User: The target is ribosomal-protein-alanine N-acetyltransferase from Lishizhenia: MIVKTTGPYKLLLLFPKDIHTLFKEQDKAYIMNFFGYSSEAEFEKLQRMHKEGMTTYRYSLALGVVQNEQGMTIGHTGYHIWNKDHRNAELFYSLKSDEYKRKGIMSSVVPLVLQVGFEHMKLHRVQARVAAWNTASIRLLEKLGFQKEGIHQQDYFYEGQFSDSICYSLLTEE

The starting nanobody, numbered sequentially, is: EVQLVESGGGVVQPGGSLRLSCVASRIPIRRTVMAWYRQTPGNQRDWLATINRGGNTNYADSVKGRFTVSRDNAKNTVYLQMNSLRPEDTALYYCRDVFYDYWGQGTLVTVSS

Predicted complex (target, then binder):
């Protein structure tokens, strides 16, 4: 598990081994509180991934929680679809509630996730897919040096609507 | 200790040009993402431009087409070429190491008739 801090926020990144250890050593209530899960469905999804061994690239991930000063989980970030042979992964980030938005939280945290991706995970390429309507995420990726690669037509379904997503990438220098 | 040092600020008339430099020490800029920001009194720092490790660039809408960010890895230096300057470009200009969150002290640009 990798722990990093930025201002009042803490990032805790768990790899598959850390998730297996968590299920071995902790009960359901602890795990749900740690990830800030409020539904059985969220917990059951993670439990299924653990029980299935997390041995495929679909389950090869870095799953991060963002904690505030009080130790409460306020968001998630990290990598999924981690292909170790091709050294790429997809960045994700989200906040649990709209009340946390527009406070620069992910602007402060995502650089730490990128450091882990390039320096620890040895990624060559980090990609991100963003709904075309999500101007805040687009600006964040641009500030971080991501480059637009194209548009995936109607590949994102949200609140009863299909929308385009924009693919962004950032490469290592190696 | 890592240091970023901006230079090239000064006074220029509207429509004029300036080139800012940011020299980094104790960190190779080829390994990070570099950016330019500016700040006016009483306001937060505004993002202007970013250059990634591959030399690809992104610009804020307010400066797109007028400002150009570039880098020279051999000199460990990032540049901001500012053309068609306007009075509203008057600010303290900072360079930033985006991944490691280092900032320079800034260089003042004043655009006035």
């Amino acid at each position: 598990m990798i722990v990093k801090t930025t201002g009042p926020y803490k990032l805790l990144l768990l790899f598959p081994k850390d998730i297996h250890t968590l299920f071995k050593e902790q009960d359901k209530a602890y795990i749900m509180n740690f990830f800030g899960y409020s539904s059985e469905a969220e917990f059951e999804k993670l439990q299924r991934m653990h029980k299935e061994g997390m041995t495929t690239y679909r389950y090869s991930l870095a799953l991060g929680v963002v904690q505030n000063e009080q130790g409460m989980t306020i968001g998630h970030t990290g990598y999924h679809i981690w292909n170790k042979d091709h050294r790429n992964a997809e960045l994700f980030y989200s906040l649990k509630s709209d009340e946390y938005k527009r406070k620069g939280i992910m602007s402060s945290v995502v650089p730490l996730v990128l450091q882990v991706g390039f320096e620890h995970m040895k990624l060559h390429r980090v990609q991100a897919r963003v709904a075309a309507w999500n101007t805040a995420s687009i600006r964040l990726l641009e500030k971080l040096g991501f480059q637009k690669e194209g548009i995936h037509q109607q590949d994102y379904f949200y609140e009863g609507q299909f929308s385009d997503s924009i693919c962004y990438s950032l490469l290592t220098e190696e | 200790e890592v240091q970023l040092v901006e230079s090239g600020g000064g006074v220029v008339q509207p429509g004029g040009s300036l080139r800012l430099s940011c020299v980094a020490s104790r960190i190779p800029i080829r390994r990070t993402v570099m950016a330019w920001y500016r700040q006016t009194p009483g306001n937060q720092r505004d993002w202007l431009a970013t250059i990634n490790r591959g030399g690809n660039t992104n610009y804020a809408d307010s400066v797109k087409g007028r400002f150009t960010v570039s880098r020279d890895n051999a000199k460990n230096t990032v540049y901001l070429q500012m053309n068609s300057l306007r009075p509203e470009d008057t600010a303290l200009y900072y360079c930033r190491d985006v991944f490691y969150d280092y900032w320079g002290q800034g260089t003042l640009v004043t655009v006035s008739s």

Advisor: All structures and binding outcomes here are computed predictions, not measurements.

User: Would you expect F99K to help this nanobody engage the target?

Advisor: No, it is predicted to hinder engagement severely. In CDR3, F99 rests against the target's L114, F118 and L170, and with lysine no reliable binding pose emerges. This hydrophobic patch probably accommodates a charge poorly. The starting design remains our reference.

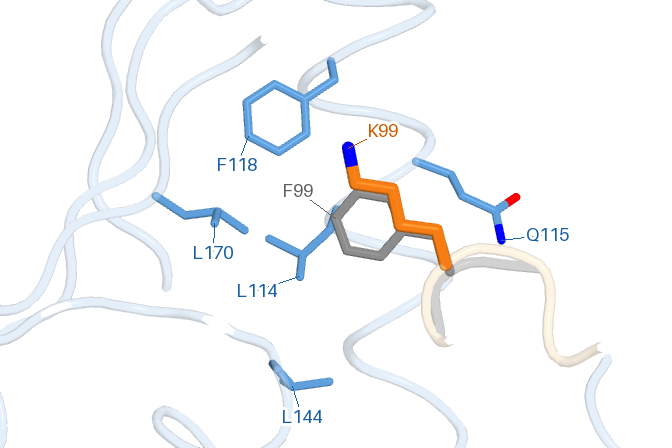
F99K is overlaid on the reference pose, with the old side chain gray, the new one orange, and target residues including L114, F118 and L170 blue. Throughout, dashed lines are the polar contacts of just the one model drawn; a bond that most other predictions lack is treated as absent in the text.

User: Is binding impaired by R31L/T32Y/R53P?

Advisor: Yes, predicted binding is badly impaired, with no convincing pose. CDR1 residues R31 and T32 contribute little contact, but R53 in CDR2 meets the target's F118, T172 and E173 and hydrogen-bonds to its L171 backbone. Proline may disrupt that arrangement, though its effect isn't isolated.

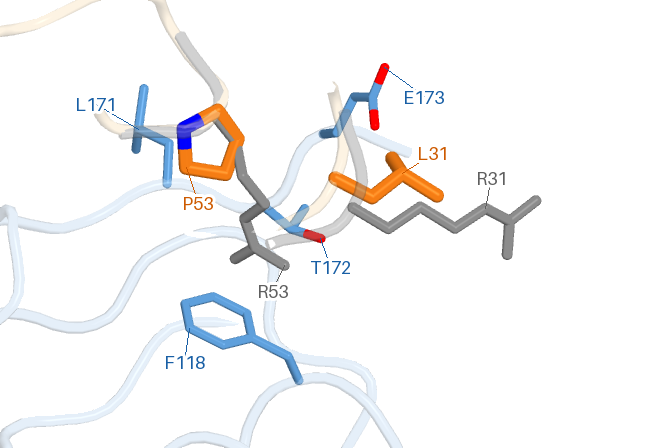
R53P and R31L are overlaid on the reference pose near target F118, L171, T172 and E173.

User: Assess whether T50Y/T57Y/Y100S damages binding.

Advisor: It does; modelled binding suffers greatly, and the pose becomes uncertain. In the reference, T50 hydrogen-bonds to the target's K143 backbone and Y100 to its E119, while T57 only grazes its Q147. Tyrosines could crowd CDR2, and serine may be too short to reach target E119.

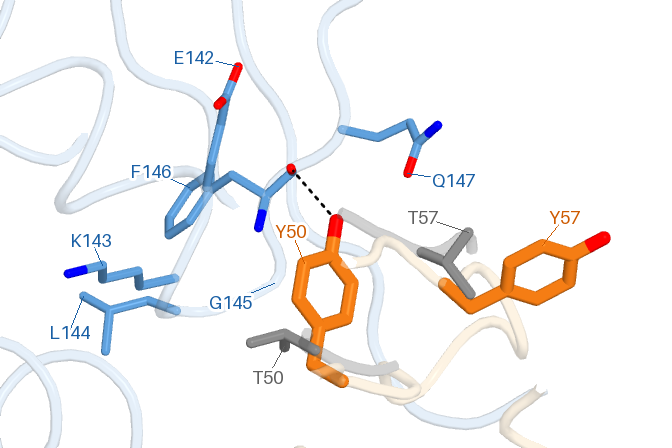
T50Y and T57Y appear beside target residues E142 through Q147.

User: Is Y100F worth synthesizing for tighter binding?

Advisor: No, it is predicted to bind worse. The ring still lies against target Q115, but removing the hydroxyl removes the hydrogen bond to target E119, suggesting that this polar link matters. The binder's V98 also loses contact with target L144.

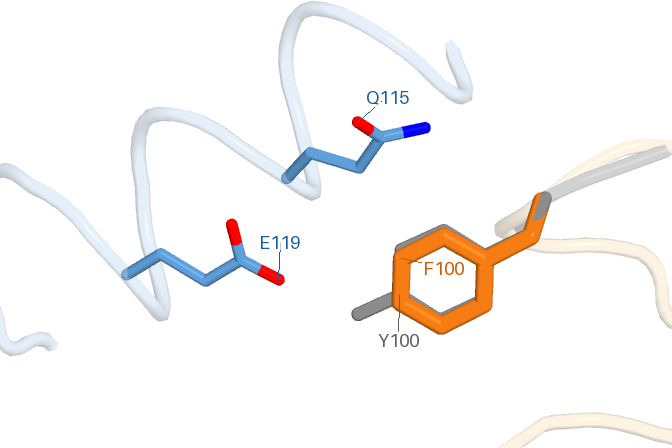
Y100F is shown with target Q115 and E119.

User: Would you expect R53M/G54A/Y100H to help?

Advisor: Yes, predicted engagement improves greatly, and this mutant becomes the reference. M53 gives up arginine's contacts with target L171 and E173, keeps F118 and T172, and adds L170, plausibly suiting that hydrophobic surface. A54 brushes target L171, while H100 hydrogen-bonds to target Q115 as well as E119.

Elsewhere, the binder's V33 gains target L170, V98 shifts from target L144 to P111, and F99 trades its backbone hydrogen bond to target Q115 for packing. No single replacement can take the credit.

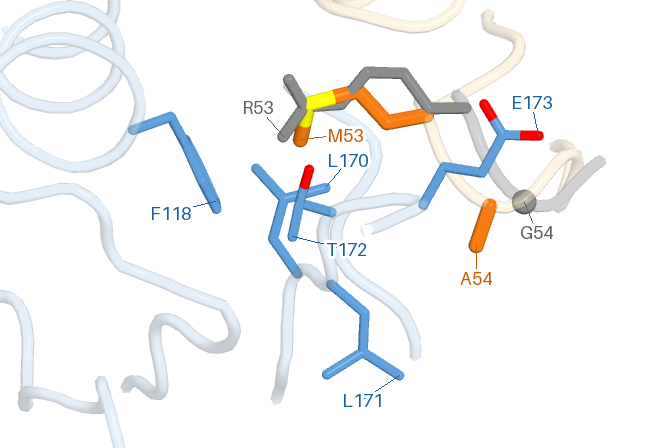
R53M and G54A appear near target F118, L170, L171 and T172.

User: Is binding impaired by T57G?

Advisor: Not at all; predicted binding is enhanced, and T57G joins the reference. Either residue only skims target Q147, so contacts don't explain the gain. Glycine might let the CDR2 backbone settle more comfortably.

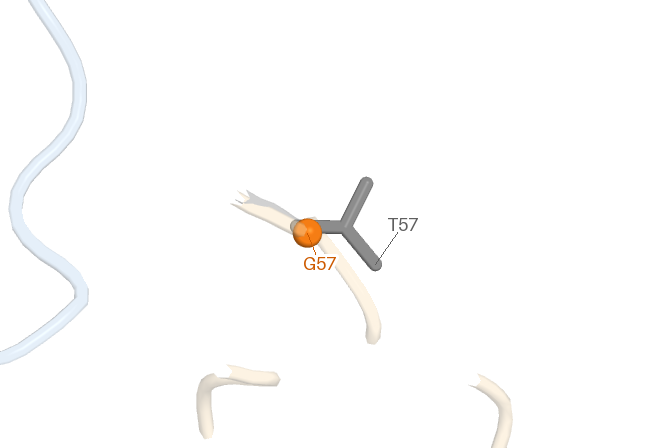
T57G is shown with no target residue close enough to draw.

User: Assess whether A54Y/Y59F/F99T damages binding.

Advisor: It does; computed binding suffers heavily. Y54 gains packing against target L171 and E173, and position 59 stays out of contact. T99, however, loses the hydrophobic patch and only grazes target P111 and Q115, while its neighbours V98 and H100 lose packing too. The missing ring at 99 probably outweighs any gain at 54.

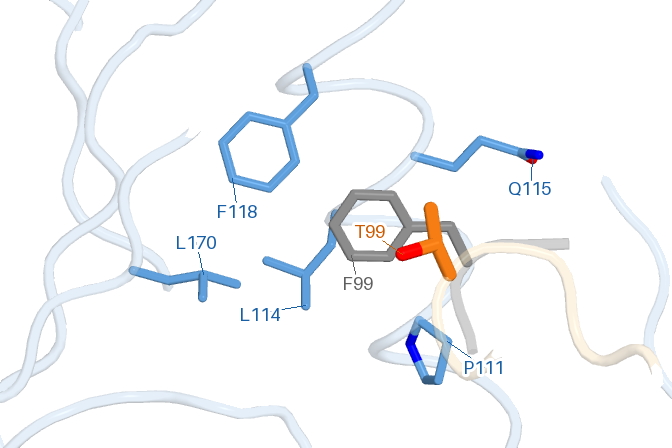
F99T is shown with target P111, L114, Q115, F118 and L170.

User: Is V33D/A54F/N58R worth synthesizing for tighter binding?

Advisor: No, it is expected to bind far worse and has no dependable pose. In the reference, V33 touches target L170, A54 is peripheral, and N58 hydrogen-bonds to target Q147 and the E142 and F146 backbones. A charge beside leucine or an oversized replacement for asparagine could each be responsible.

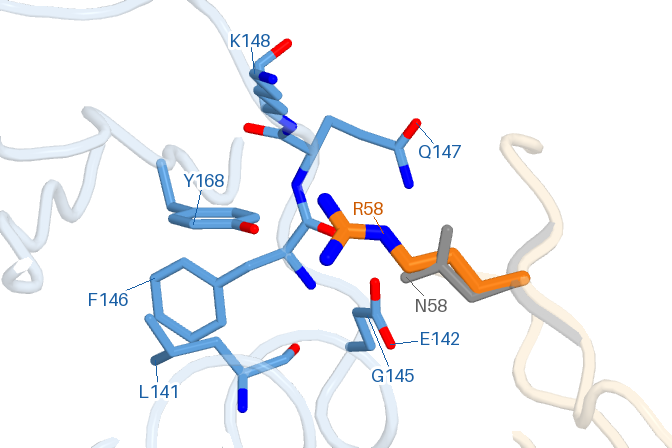
N58R is overlaid on the reference pose near target E142, F146 and Q147.

User: Would you expect M53I to help?

Advisor: No, it should hinder engagement, according to the prediction. Isoleucine keeps target T172 and picks up E173, but loses F118 and L170. Hydrophobicity alone seems insufficient: methionine's longer, unbranched chain probably reaches a surface that isoleucine cannot.

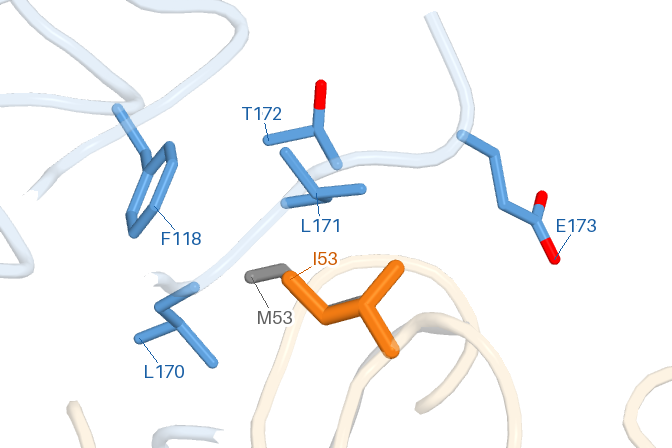
M53I appears beside target F118, L170, T172 and E173.

User: Is binding impaired by R31L/M53P/A54G?

Advisor: Yes, modelled binding is impaired. The current reference's R31 forms a salt bridge with target E174, which leucine reduces to packing. P53 retains only target T172, G54 loses alanine's faint contacts, and H100 drops its hydrogen bond to target Q115. Any of these losses may contribute.

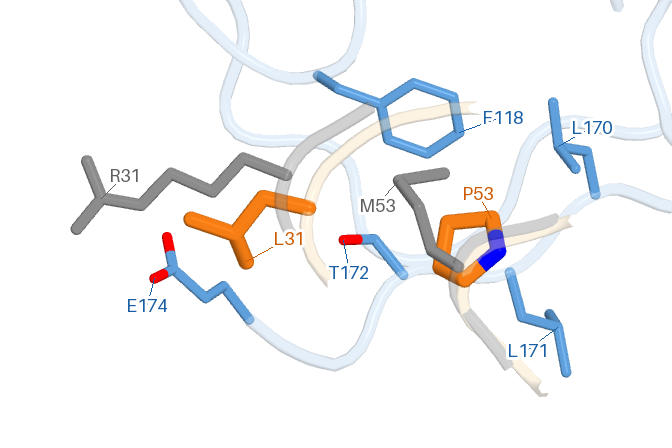
M53P and R31L are shown with target F118, L170, T172 and E174.

User: Assess whether N52Y damages binding.

Advisor: It does; predicted binding suffers severely, leaving no trustworthy pose. N52 in CDR2 nestles against target G145 and L170 and hydrogen-bonds to the G145 backbone. Such a close approach probably leaves no room for a ring.

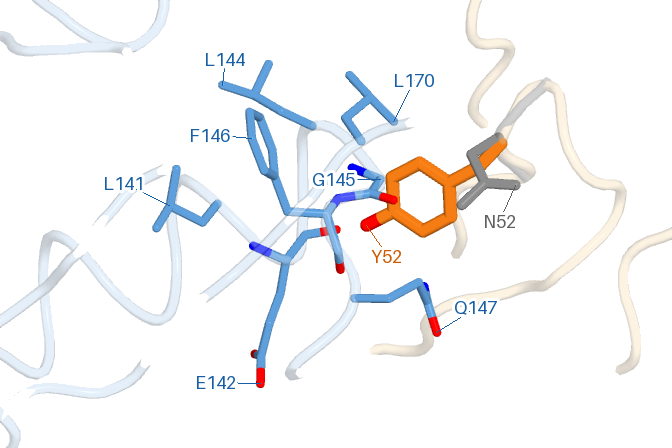
N52Y is overlaid on the reference pose near target G145 and L170.

User: Is R30L/V33F/N52Q worth synthesizing for tighter binding?

Advisor: No, predicted binding is far worse, and the mutant cannot be placed reliably. Leucine cannot form R30's salt bridge with target E174, while V33 and N52, both against target L170, become larger. Crowding is plausible, but these effects can't be separated.

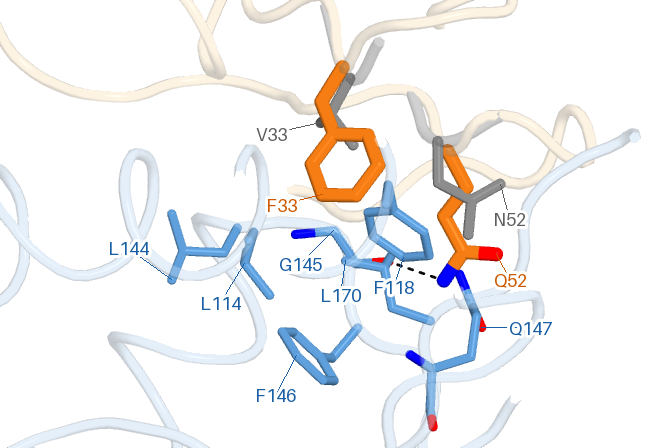
N52Q and V33F appear near target L144, G145 and L170.

User: Would you expect F99Y to help?

Advisor: No, it is predicted to hinder engagement sharply. Tyrosine keeps target L114 and F118 but loses Q115 and L170. The binder's V33 and M53 also lose target L170, and H100 stops packing against target Q115. The added hydroxyl probably fits this hydrophobic cluster poorly and unsettles its neighbours.

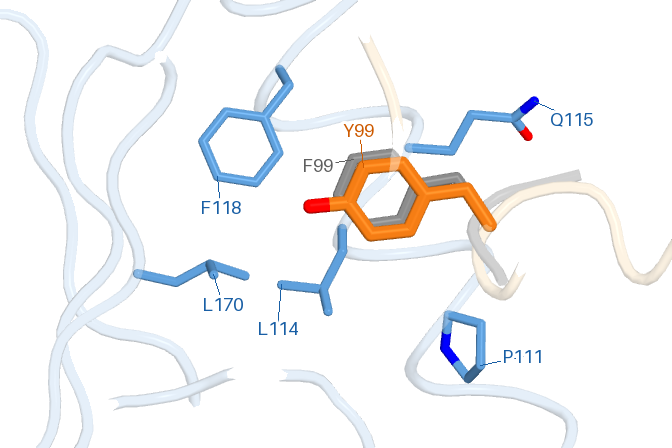
F99Y is shown with target L114, Q115, F118 and L170.

User: Is binding impaired by T50L/F99M/H100Q?

Advisor: Yes, computed binding is greatly impaired. L50 touches target K143 and G145 but lacks threonine's hydrogen bond. M99 gains a backbone hydrogen bond to target Q115 yet packs only against L114, and Q100 loses histidine's hydrogen bonds. The binder's V33 shifts from target L170 to L144, while its N58 and V98 lose packing. The damage may well be shared.

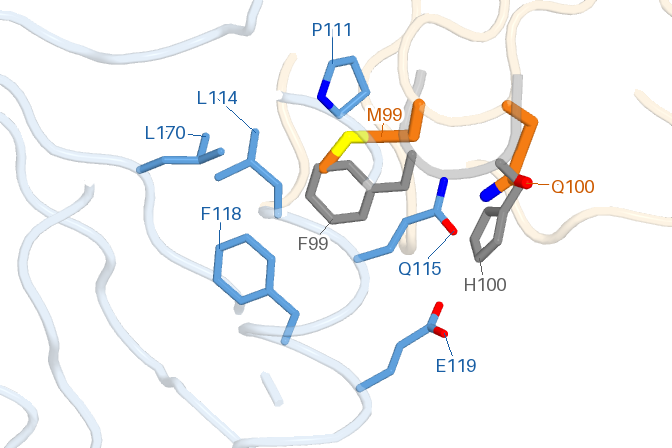
F99M and H100Q appear beside target L114, Q115, F118 and E119.

User: Assess whether N52L/N58Y/F99N damages binding.

Advisor: It does; predicted binding falls steeply, with no credible pose. The mutant removes the asparagines that bond to the target's backbone and offers its hydrophobic patch a small polar residue. Each could plausibly hurt.

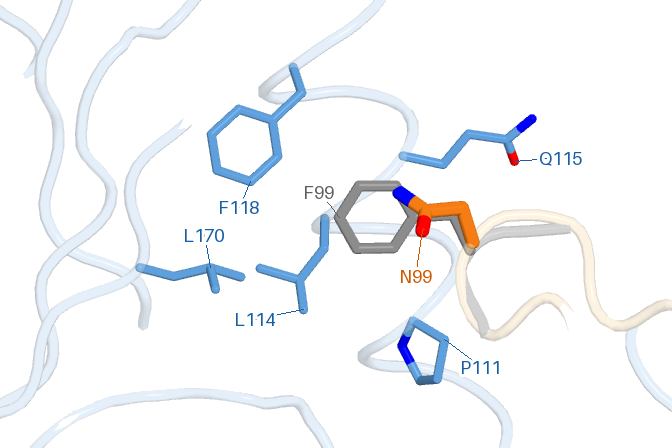
F99N is overlaid on the reference pose near target L114, F118 and L170.

User: Which design comes out best?

Advisor: R53M/G54A/T57G/Y100H, which is predicted to bind far better than the start, with a confidently modelled interface: EVQLVESGGGVVQPGGSLRLSCVASRIPIRRTVMAWYRQTPGNQRDWLATINMAGNGNYADSVKGRFTVSRDNAKNTVYLQMNSLRPEDTALYYCRDVFHDYWGQGTLVTVSS

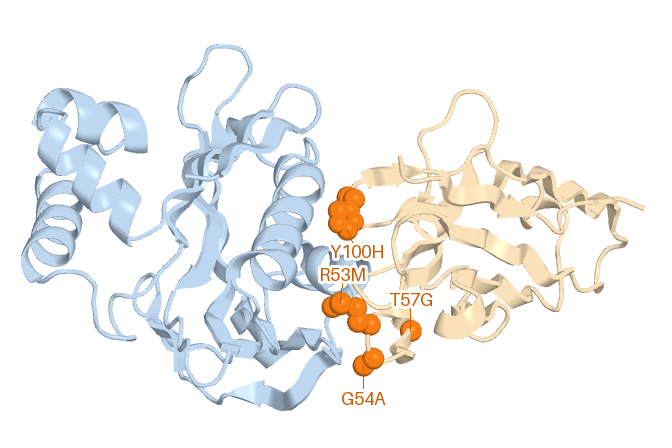
The final complex shows the target in pale blue and the binder in pale orange, with side chains changed from the start as orange spheres.

User: What does this target want from a binder?

Advisor: The predictions favor hydrophobic cover for the target's L114, F118 and L170, supplied by phenylalanine at binder position 99 and flexible methionine at 53, with V33 alongside. They also favor compact polar residues, T50, N52 and N58, that hydrogen-bond to the target's backbone between E142 and F146, although only N52 is tested alone.

Position 100 appears to need a hydrogen-bond donor that reaches target E119, such as histidine, and glycine is preferred over threonine at 57. The binder's R30 and R31 pair with target E174, but their individual value is unresolved.

The predictions argue against adding charge or even a hydroxyl at 99, a bulky ring at 52, isoleucine's branching at 53, or a purely nonpolar ring at 100.